# Tuning a minibinder against a TraR/DksA family regulator

The target is a TraR/DksA family transcriptional regulator from Cocleimonas, or possibly one domain of it.

Target sequence: MNNQTNNNSNGEYKKALQHLTQLQEELTQRLENLSADRSSSHSIDSSEQAVERENDEVVDQLENDTREELVQVQSAIKRIENGTYGICAKCEEEISPQRLQAIPYATLCIHCADA

Starting binder sequence: SPPPSRIELVPLLAYRNEGRILAVFRLVRNGFEYPRGRRLVLVIDGDSYRFSIGRASELRPRRVSREELERELARLGLSVEDVLRLVERAASQ

The predicted pose of the binder on its target:
Amino acid sequence: MNNQTNNNSNGEYKKALQHLTQLQEELTQRLENLSADRSSSHSIDSSEQAVERENDEVVDQLENDTREELVQVQSAIKRIENGTYGICAKCEEEISPQRLQAIPYATLCIHCADA
Amino acid sequence: SPPPSRIELVPLLAYRNEGRILAVFRLVRNGFEYPRGRRLVLVIDGDSYRFSIGRASELRPRRVSREELERELARLGLSVEDVLRLVERAASQ
Repeated sequence: MNNQTNNNSNGEYKKALQHLTQLQEELTQRLENLSADRSSSHSIDSSEQAVERENDEVVDQLENDTREELVQVQSAIKRIENGTYGICAKCEEEISPQRLQAIPYATLCIHCADA
Repeated sequence: SPPPSRIELVPLLAYRNEGRILAVFRLVRNGFEYPRGRRLVLVIDGDSYRFSIGRASELRPRRVSREELERELARLGLSVEDVLRLVERAASQ
């Protein structure tokens, strides 16, 4: 009897998918909150409020970082839908479940990522 | 005569979303994984099936009839009823 994956009968990627779903929700909400903050604060040119301009630049950077991560998360979910999730884009070997638990949108195995 | 190959499906992912089930399995032959892995993808949406099998770079899930699905699974020594039961069990967790 060769039953080497009994503990993973529900799917080796189940926790990674749960993590991706949670990240998608969190990042989407973060973008909505950042967008709302910008819209509500700028009916007036803020030349007399240099602090507001500096805050807008910080918000812009946070939006860009958040958008980039959301793209990665959405791409990983699409790879799940295509059945290719968990395969290194460089060497085509499987990415370890432990790595995917830590970085669920990883596209490279540990070996190719370190190269 | 030599014994027939035994193919087992190890769940990588199975879940239900809005009535649609996606299942991805790793194929294991006689207790050993294929080099670079071999996967089976099955999407069930009502009476509609999408199916693909192969290495990850070869996967192209496409619409198939229930009869086609049964023939493809039979080539692996698998009954469609057993596979569908496995998919339902895995997706309900």

All structures and binding effects described here are computed, not measured.

## Mutant 1

In the binder's first strand, Glu8 makes no lasting target contact and Ala14 only grazes target Asn10. What do Glu8→Asp and Ala14→Gly do together?

Prediction: The pair is predicted to be strongly deleterious, and no reliable bound structure emerges. The original contacts do not explain this, though a flexible glycine may destabilize the strand.

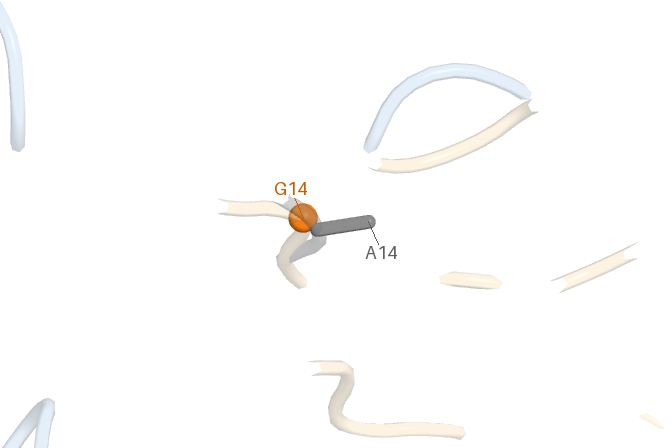
Ala14→Gly overlaid on the earlier pose, with old side chains in gray, new in orange and target residues in blue, though none is near enough to appear here. The close-ups each come from a single predicted structure, whose polar contacts are dashed; the description keeps to bonds found in a majority of the models.

## Mutant 2

Binder Arg39, in the third strand, hydrogen-bonds to target Tyr13 and the backbone of target Gly83 and Tyr85, and rests against target Ile87. Binder Glu8 and Val10 lack steady contacts. How do Glu8→Arg, Val10→Asp and Arg39→Phe fare?

Prediction: Predicted affinity falls sharply, and the binder cannot be placed with confidence. Phenylalanine cannot supply arginine's side-chain hydrogen bonds, which is one plausible cause.

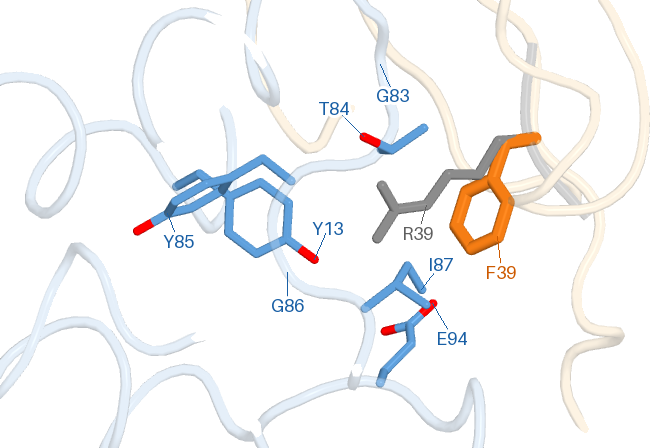
Arg39→Phe overlaid on the earlier pose, near target Tyr13, Gly83, Tyr85 and Ile87.

## Mutant 3

Binder Leu13, in the first strand, lies against target Tyr13, Leu17 and Ile80. In the binder's loops, Arg36 brushes target Glu92 and Glu93, and Arg55 forms a salt bridge with that Glu92. What follows from Leu13→Phe, Arg36→Tyr and Arg55→Gln?

Prediction: This mutant is expected to be a much weaker binder, with no dependable pose. Phenylalanine may crowd the hydrophobic patch, and losing the arginines may reduce attraction to the target's acidic loop.

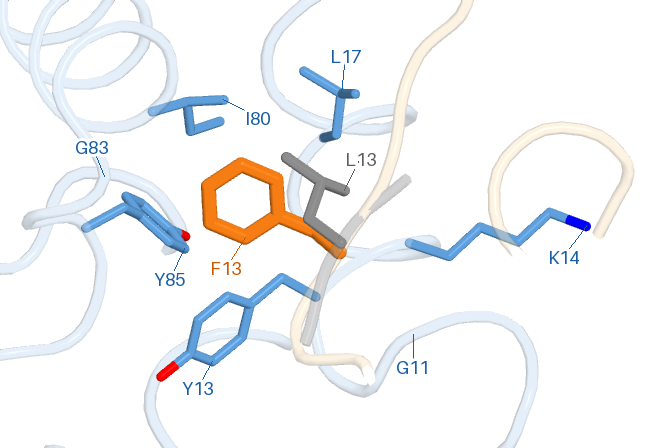
Leu13→Phe overlaid on the earlier pose, near target Tyr13, Leu17 and Ile80.

## Mutant 4

Binder Leu12, in the first strand, nestles against target Glu12 and Tyr13 and pairs with their backbone. Binder Arg39 links target Tyr13 to the target's Gly83 loop. What happens with Leu12→Tyr and Arg39→His?

Prediction: The modelled interaction gets far weaker, and its geometry is uncertain. Histidine may be too short to replace arginine, or tyrosine may disturb the backbone pairing.

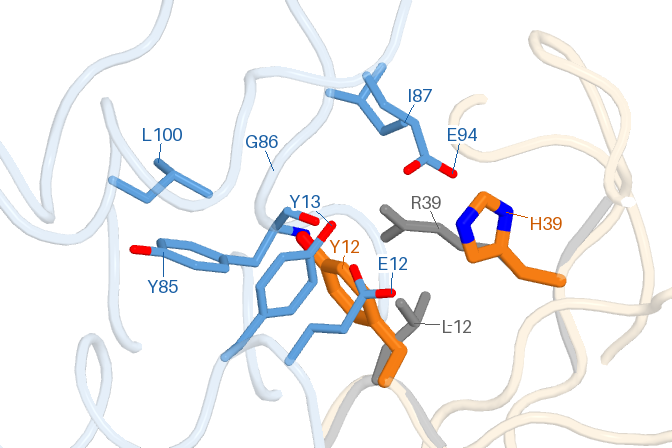
Leu12→Tyr and Arg39→His overlaid on the earlier pose, near target Glu12, Tyr13 and Ile87.

## Mutant 5

Binder Val24, in the second strand, sits against target Gly83, while binder loop residue Glu33 has no regular partner on the target. What is the effect of Val24→Ile and Glu33→Pro?

Prediction: Predicted affinity rises, and this becomes the running best. Binder Ile24 still meets target Gly83, and Pro33 makes no steady contact. Isoleucine may better fill the space beside glycine, or proline may stiffen its loop.

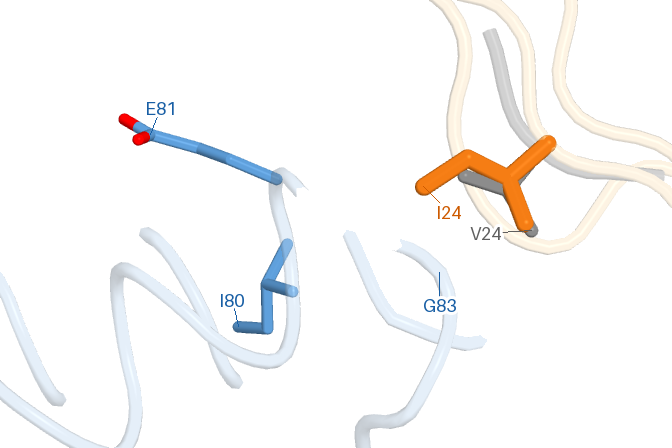
Val24→Ile with target Ile80, Glu81 and Gly83.

## Mutant 6

Binder Leu22, in the second strand, leans on target Glu81. Binder Ala90, in the second helix, skims target Ser9 and Asn10. Where do Leu22→Ile and Ala90→Ser lead?

Prediction: The mutant is predicted to bind more weakly than the running best. Binder Ile22 only grazes target Glu81, and Ser90 brushes target Asn10. Binder Leu13 gains contact with target Tyr13, but binder Arg39 loses a salt bridge to target Glu94, and binder Ser57 a hydrogen bond to target Glu92. Isoleucine's earlier branching may fit less well here.

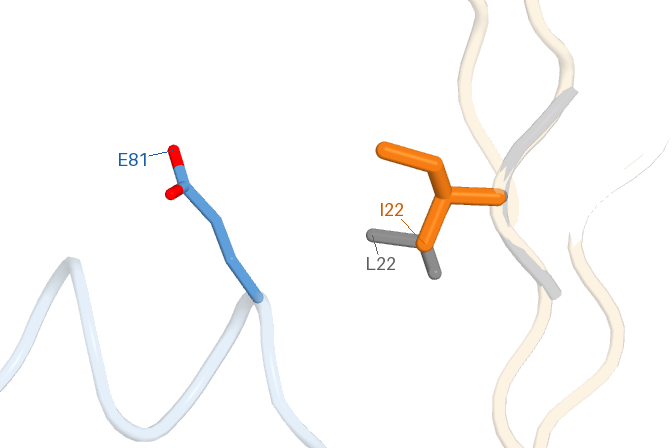
Leu22→Ile with target Glu81.

## Mutant 7

Binder Leu12 still lies along target Glu12 and Tyr13, while binder Arg55 now scarcely reaches target Glu92. What comes of Leu12→Asp and Arg55→Asn?

Prediction: Predicted affinity falls steeply, leaving no trustworthy pose. Aspartate offers little nonpolar surface and may be repelled by target Glu12.

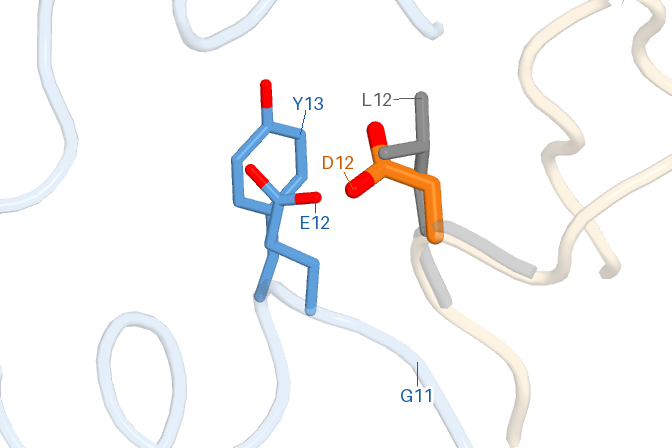
Leu12→Asp overlaid on the earlier pose, near target Gly11, Glu12 and Tyr13.

## Mutant 8

Binder Ile24 contacts target Gly83, and binder loop residue Ala56 tucks against target Thr84 and Ile87. How does the design respond to Ile24→Val and Ala56→Leu?

Prediction: The modelled interaction gets weaker. Both positions keep their partners, and binder Leu56 also reaches target Glu92. However, binder Arg39 loses its bridge to target Glu94, and binder Leu59 leaves target Gly83. The bulkier leucine may push the surfaces apart, though the return to valine could also matter.

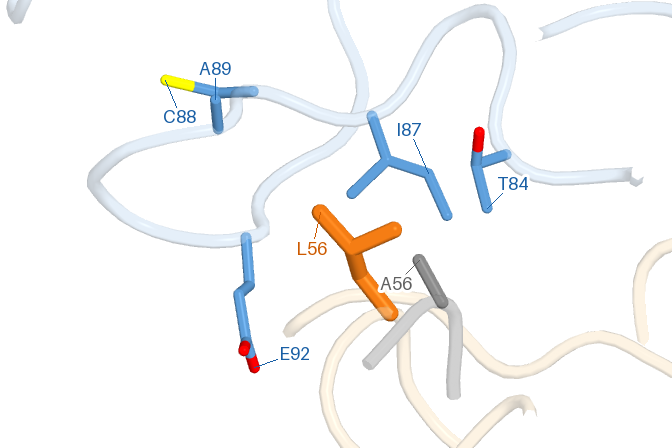
Ala56→Leu with target Thr84, Ile87 and Glu92.

## Mutant 9

Binder Leu12 pairs with target Glu12 and Tyr13, and binder Arg36 rests on target Glu92. What do Leu12→Asn and Arg36→Gly bring?

Prediction: A far weaker binder is expected, with no well-defined placement. Asparagine is uncharged, so lost nonpolar packing is a likelier cause than repulsion. Glycine may also loosen the loop.

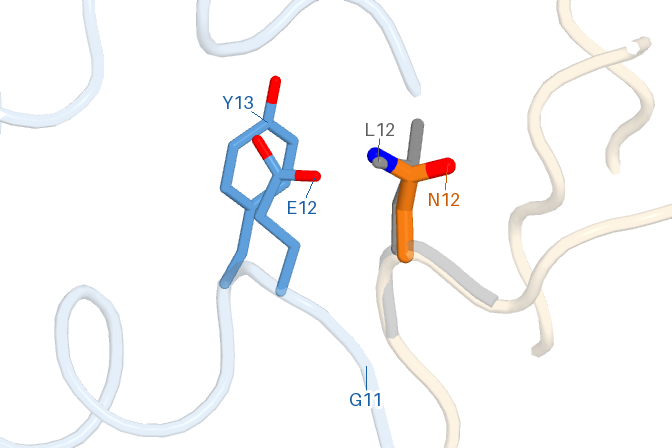
Leu12→Asn overlaid on the earlier pose, near target Gly11, Glu12 and Tyr13.

## Mutant 10

Binder Ala14 has no steady contact, and its neighbor Tyr15 lightly touches target Leu17 and Glu81. Binder loop residue Ser57 hydrogen-bonds to target Glu92. What results from Ala14→Gly, Tyr15→Met and Ser57→Val?

Prediction: The set is predicted to be deleterious. Binder Gly14 grazes target Asn10, Met15 grazes target Leu17, and Val57 meets target Glu92 without the hydrogen bond. That missing bond or a floppier strand could be responsible.

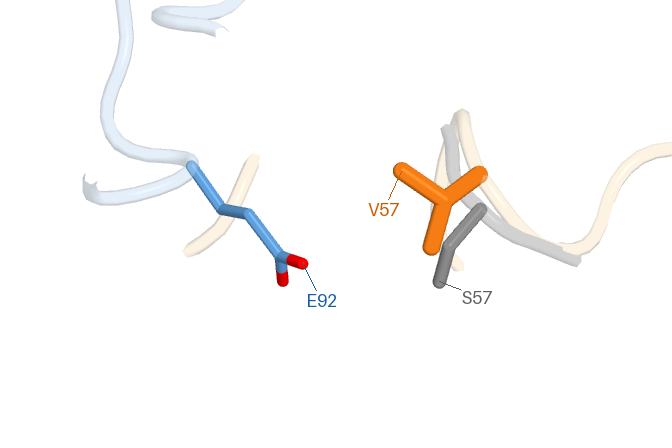
Ser57→Val with target Glu92.

## Mutant 11

Binder Pro11, in the first strand, contacts target Ser9 and shares a backbone hydrogen bond with target Glu12. Binder Val80, in the second helix, has no lasting target contact. What about Pro11→Val and Val80→Ala?

Prediction: The mutant is predicted to bind more tightly and becomes the running best. Binder Val11 keeps the backbone bond and settles against target Gly11, while Ala80 stays off the interface. Binder Arg39 loses its hydrogen bond to target Tyr13. Valine generally suits strands better than proline, which may contribute.

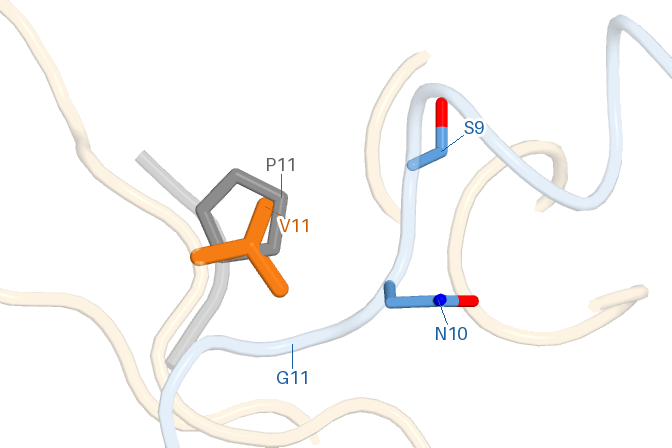
Pro11→Val with target Ser9, Asn10 and Gly11.

## Mutant 12

Binder Arg36 lies against target Glu92 and makes a backbone hydrogen bond to target Glu93. Binder Arg89, in the second helix, just reaches target Ser9. How do Arg36→Glu and Arg89→Tyr perform?

Prediction: Predicted affinity falls. Binder Glu36 hardly meets target Glu92, and Tyr89 finds no steady partner. Binder Arg39 regains its bond to target Tyr13, but binder Val11 loses its bond to target Glu12. The acidic target loop probably repels the new glutamate.

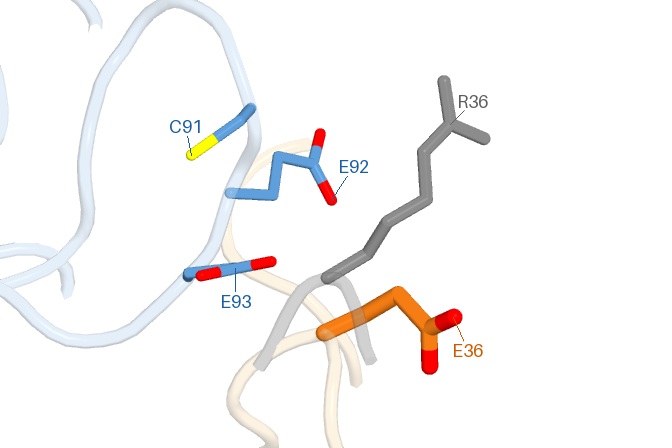
Arg36→Glu with target Cys91, Glu92 and Glu93.

## Mutant 13

Binder Arg39 bonds to the backbone of target Gly83 and Tyr85, contacts target Ile87 and bridges to target Glu94. Binder Ala56 abuts target Thr84 and Ile87, and binder Arg89 skims target Ser9. What happens with Arg39→Ile, Ala56→Gly and Arg89→Trp?

Prediction: The combination is predicted to be highly deleterious, with no reliable complex. Isoleucine cannot reproduce arginine's polar bonds, and glycine gives up alanine's methyl group, so both may contribute.

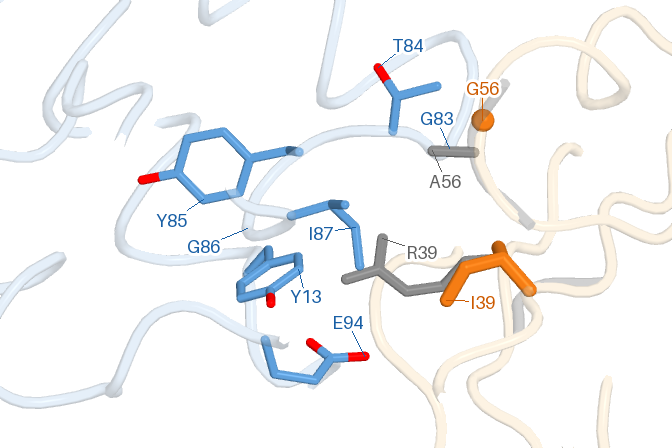
Arg39→Ile and Ala56→Gly overlaid on the earlier pose, near target Gly83, Thr84, Ile87 and Glu94.

## Mutant 14

Binder Arg39 holds the same network, while the binder's terminal Gln93 brushes target Asn10 and Lys14. What is the effect of Arg39→Asn and Gln93→Tyr?

Prediction: This mutant is predicted to bind far more weakly, and its position is unresolved. Polarity alone may not suffice at binder position 39, since asparagine lacks arginine's reach and charge.

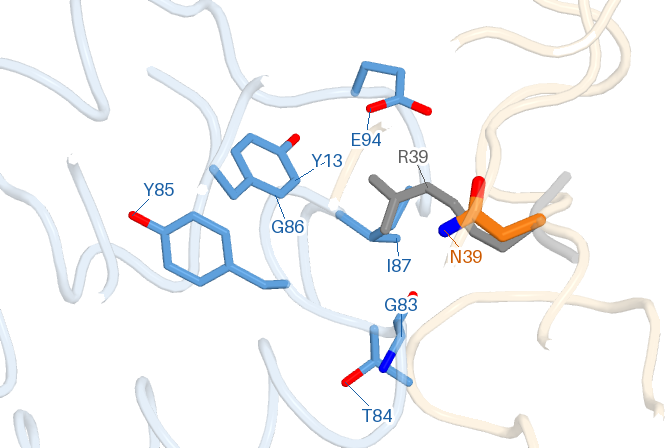
Arg39→Asn overlaid on the earlier pose, near target Gly83, Tyr85, Ile87 and Glu94.

## Mutant 15

Binder Arg39 and Arg55 form salt bridges with target Glu94 and Glu92, respectively. Where do Arg39→Tyr and Arg55→Asn take the design?

Prediction: The modelled interaction gets much weaker, and no convincing pose is found. Removing these positive charges likely costs attraction to the acidic loop.

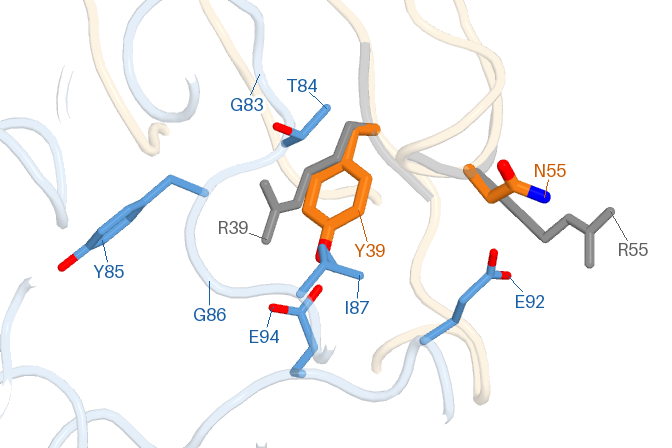
Arg39→Tyr and Arg55→Asn overlaid on the earlier pose, near target Ile87, Glu92 and Glu94.

## Mutant 16

Binder loop residue Gly37 makes glancing contact with target Ile87, Glu92 and Glu94. Binder Glu8 and loop residue Phe32 have no steady partners. What follows from Glu8→Arg, Phe32→Arg and Gly37→Pro?

Prediction: The set is predicted to be beneficial and becomes the running best. Binder Pro37 presses against target Ile87, Glu93 and Glu94, while binder Arg8 grazes target Asn3 and Arg32 stays free. Binder Leu13 gains packing with target Tyr13, Ala14 a backbone bond with target Asn10, and Arg36 a salt bridge with target Glu92. Binder Arg55 and Ser57 lose their bonds to that glutamate, and binder Val11 its bond to target Glu12. Proline may shape the loop to fit, and added positive charge may also help.

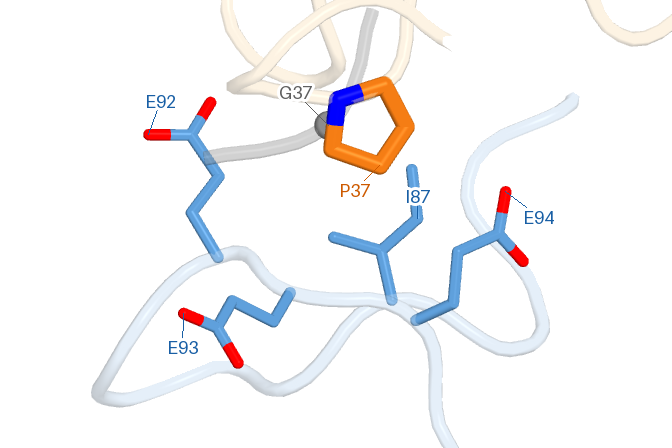
Gly37→Pro with target Ile87, Glu92, Glu93 and Glu94.

## Mutant 17

Binder Leu12 packs and pairs with target Glu12 and Tyr13, and binder Ala14 shares a backbone bond with target Asn10. What do Leu12→Tyr and Ala14→Gly do?

Prediction: Predicted affinity falls greatly. Binder Tyr12 touches target Tyr13 and hydrogen-bonds to target Glu94, but its backbone pairing is gone. Binder Gly14 bonds through its backbone to target Asn10 and Lys14. Binder Arg55 and Ser57 regain target Glu92, yet binder Leu13 leaves target Leu17, and binder Arg26 and Arg36 lose their bridges to target Glu94 and Glu92. The first strand has probably shifted.

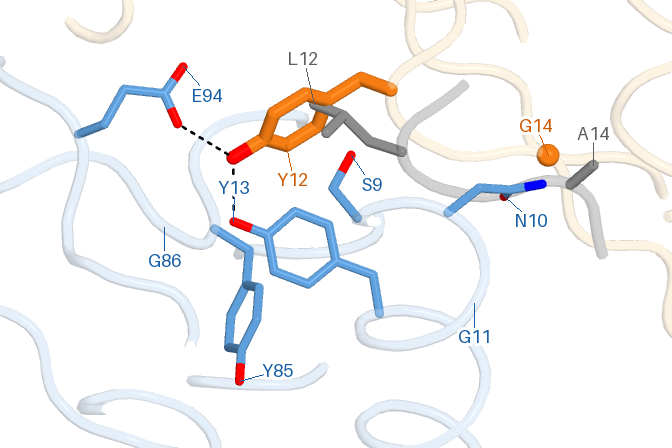
Leu12→Tyr and Ala14→Gly with target Asn10, Tyr13 and Glu94.

## Mutant 18

Binder Tyr15 rests against target Leu17, and binder Ala90 skims target Ser9 and Asn10. How do Tyr15→Val and Ala90→Glu fare?

Prediction: The pair is predicted to be roughly neutral and is not carried forward. Binder Val15 still contacts target Leu17, suggesting that a ring is unnecessary. Binder Glu90 grazes target Asn10, which loses its backbone bond to binder Ala14.

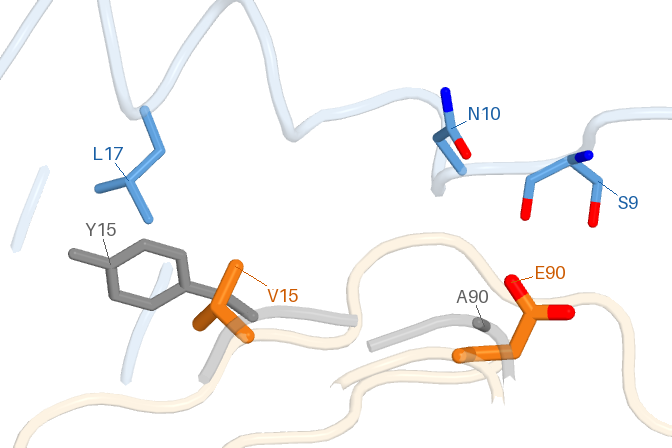
Tyr15→Val and Ala90→Glu with target Ser9, Asn10 and Leu17.

## What this target wants from a binder

The overall best is mutant 16, which has a confidently modelled interface and is expected to be a far stronger binder than the start. It carries Glu8→Arg, Pro11→Val, Val24→Ile, Phe32→Arg, Glu33→Pro, Gly37→Pro and Val80→Ala.

Final binder sequence: SPPPSRIRLVVLLAYRNEGRILAIFRLVRNGRPYPRPRRLVLVIDGDSYRFSIGRASELRPRRVSREELERELARLGLSAEDVLRLVERAASQ

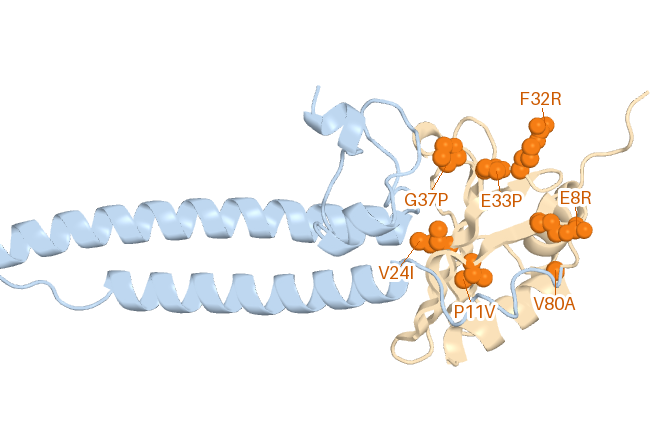
The final complex, with the target in pale blue, the binder in pale orange and side chains that differ from the start as orange spheres.

Because mutations always came in groups, preferences at single positions are inferences. The predictions favor a first strand that pairs with the target's backbone and presents nonpolar side chains. Binder Leu12 lies along target Glu12 and Tyr13, supported by binder Val11 and Ala14, while binder Leu13 and a tyrosine or valine at position 15 cover target Leu17.

They also favor arginines facing the target's glutamates. Binder Arg39 reaches target Tyr13, Glu94 and the backbone of Gly83 and Tyr85. Binder Arg26 bridges to target Glu12 and Glu94, and binder Arg36 to target Glu92. Around these, binder Ile24, Pro37, Leu59 and a small Ala56 provide nonpolar packing over the target surface from Ile80 to Ile87.

The predictions argue against replacing binder Arg39 or Leu12, since every mutant that does so is expected to bind far more weakly. They also disfavor binder designs with glycine at position 14, negative charge at 36 or extra bulk at 13 or 56.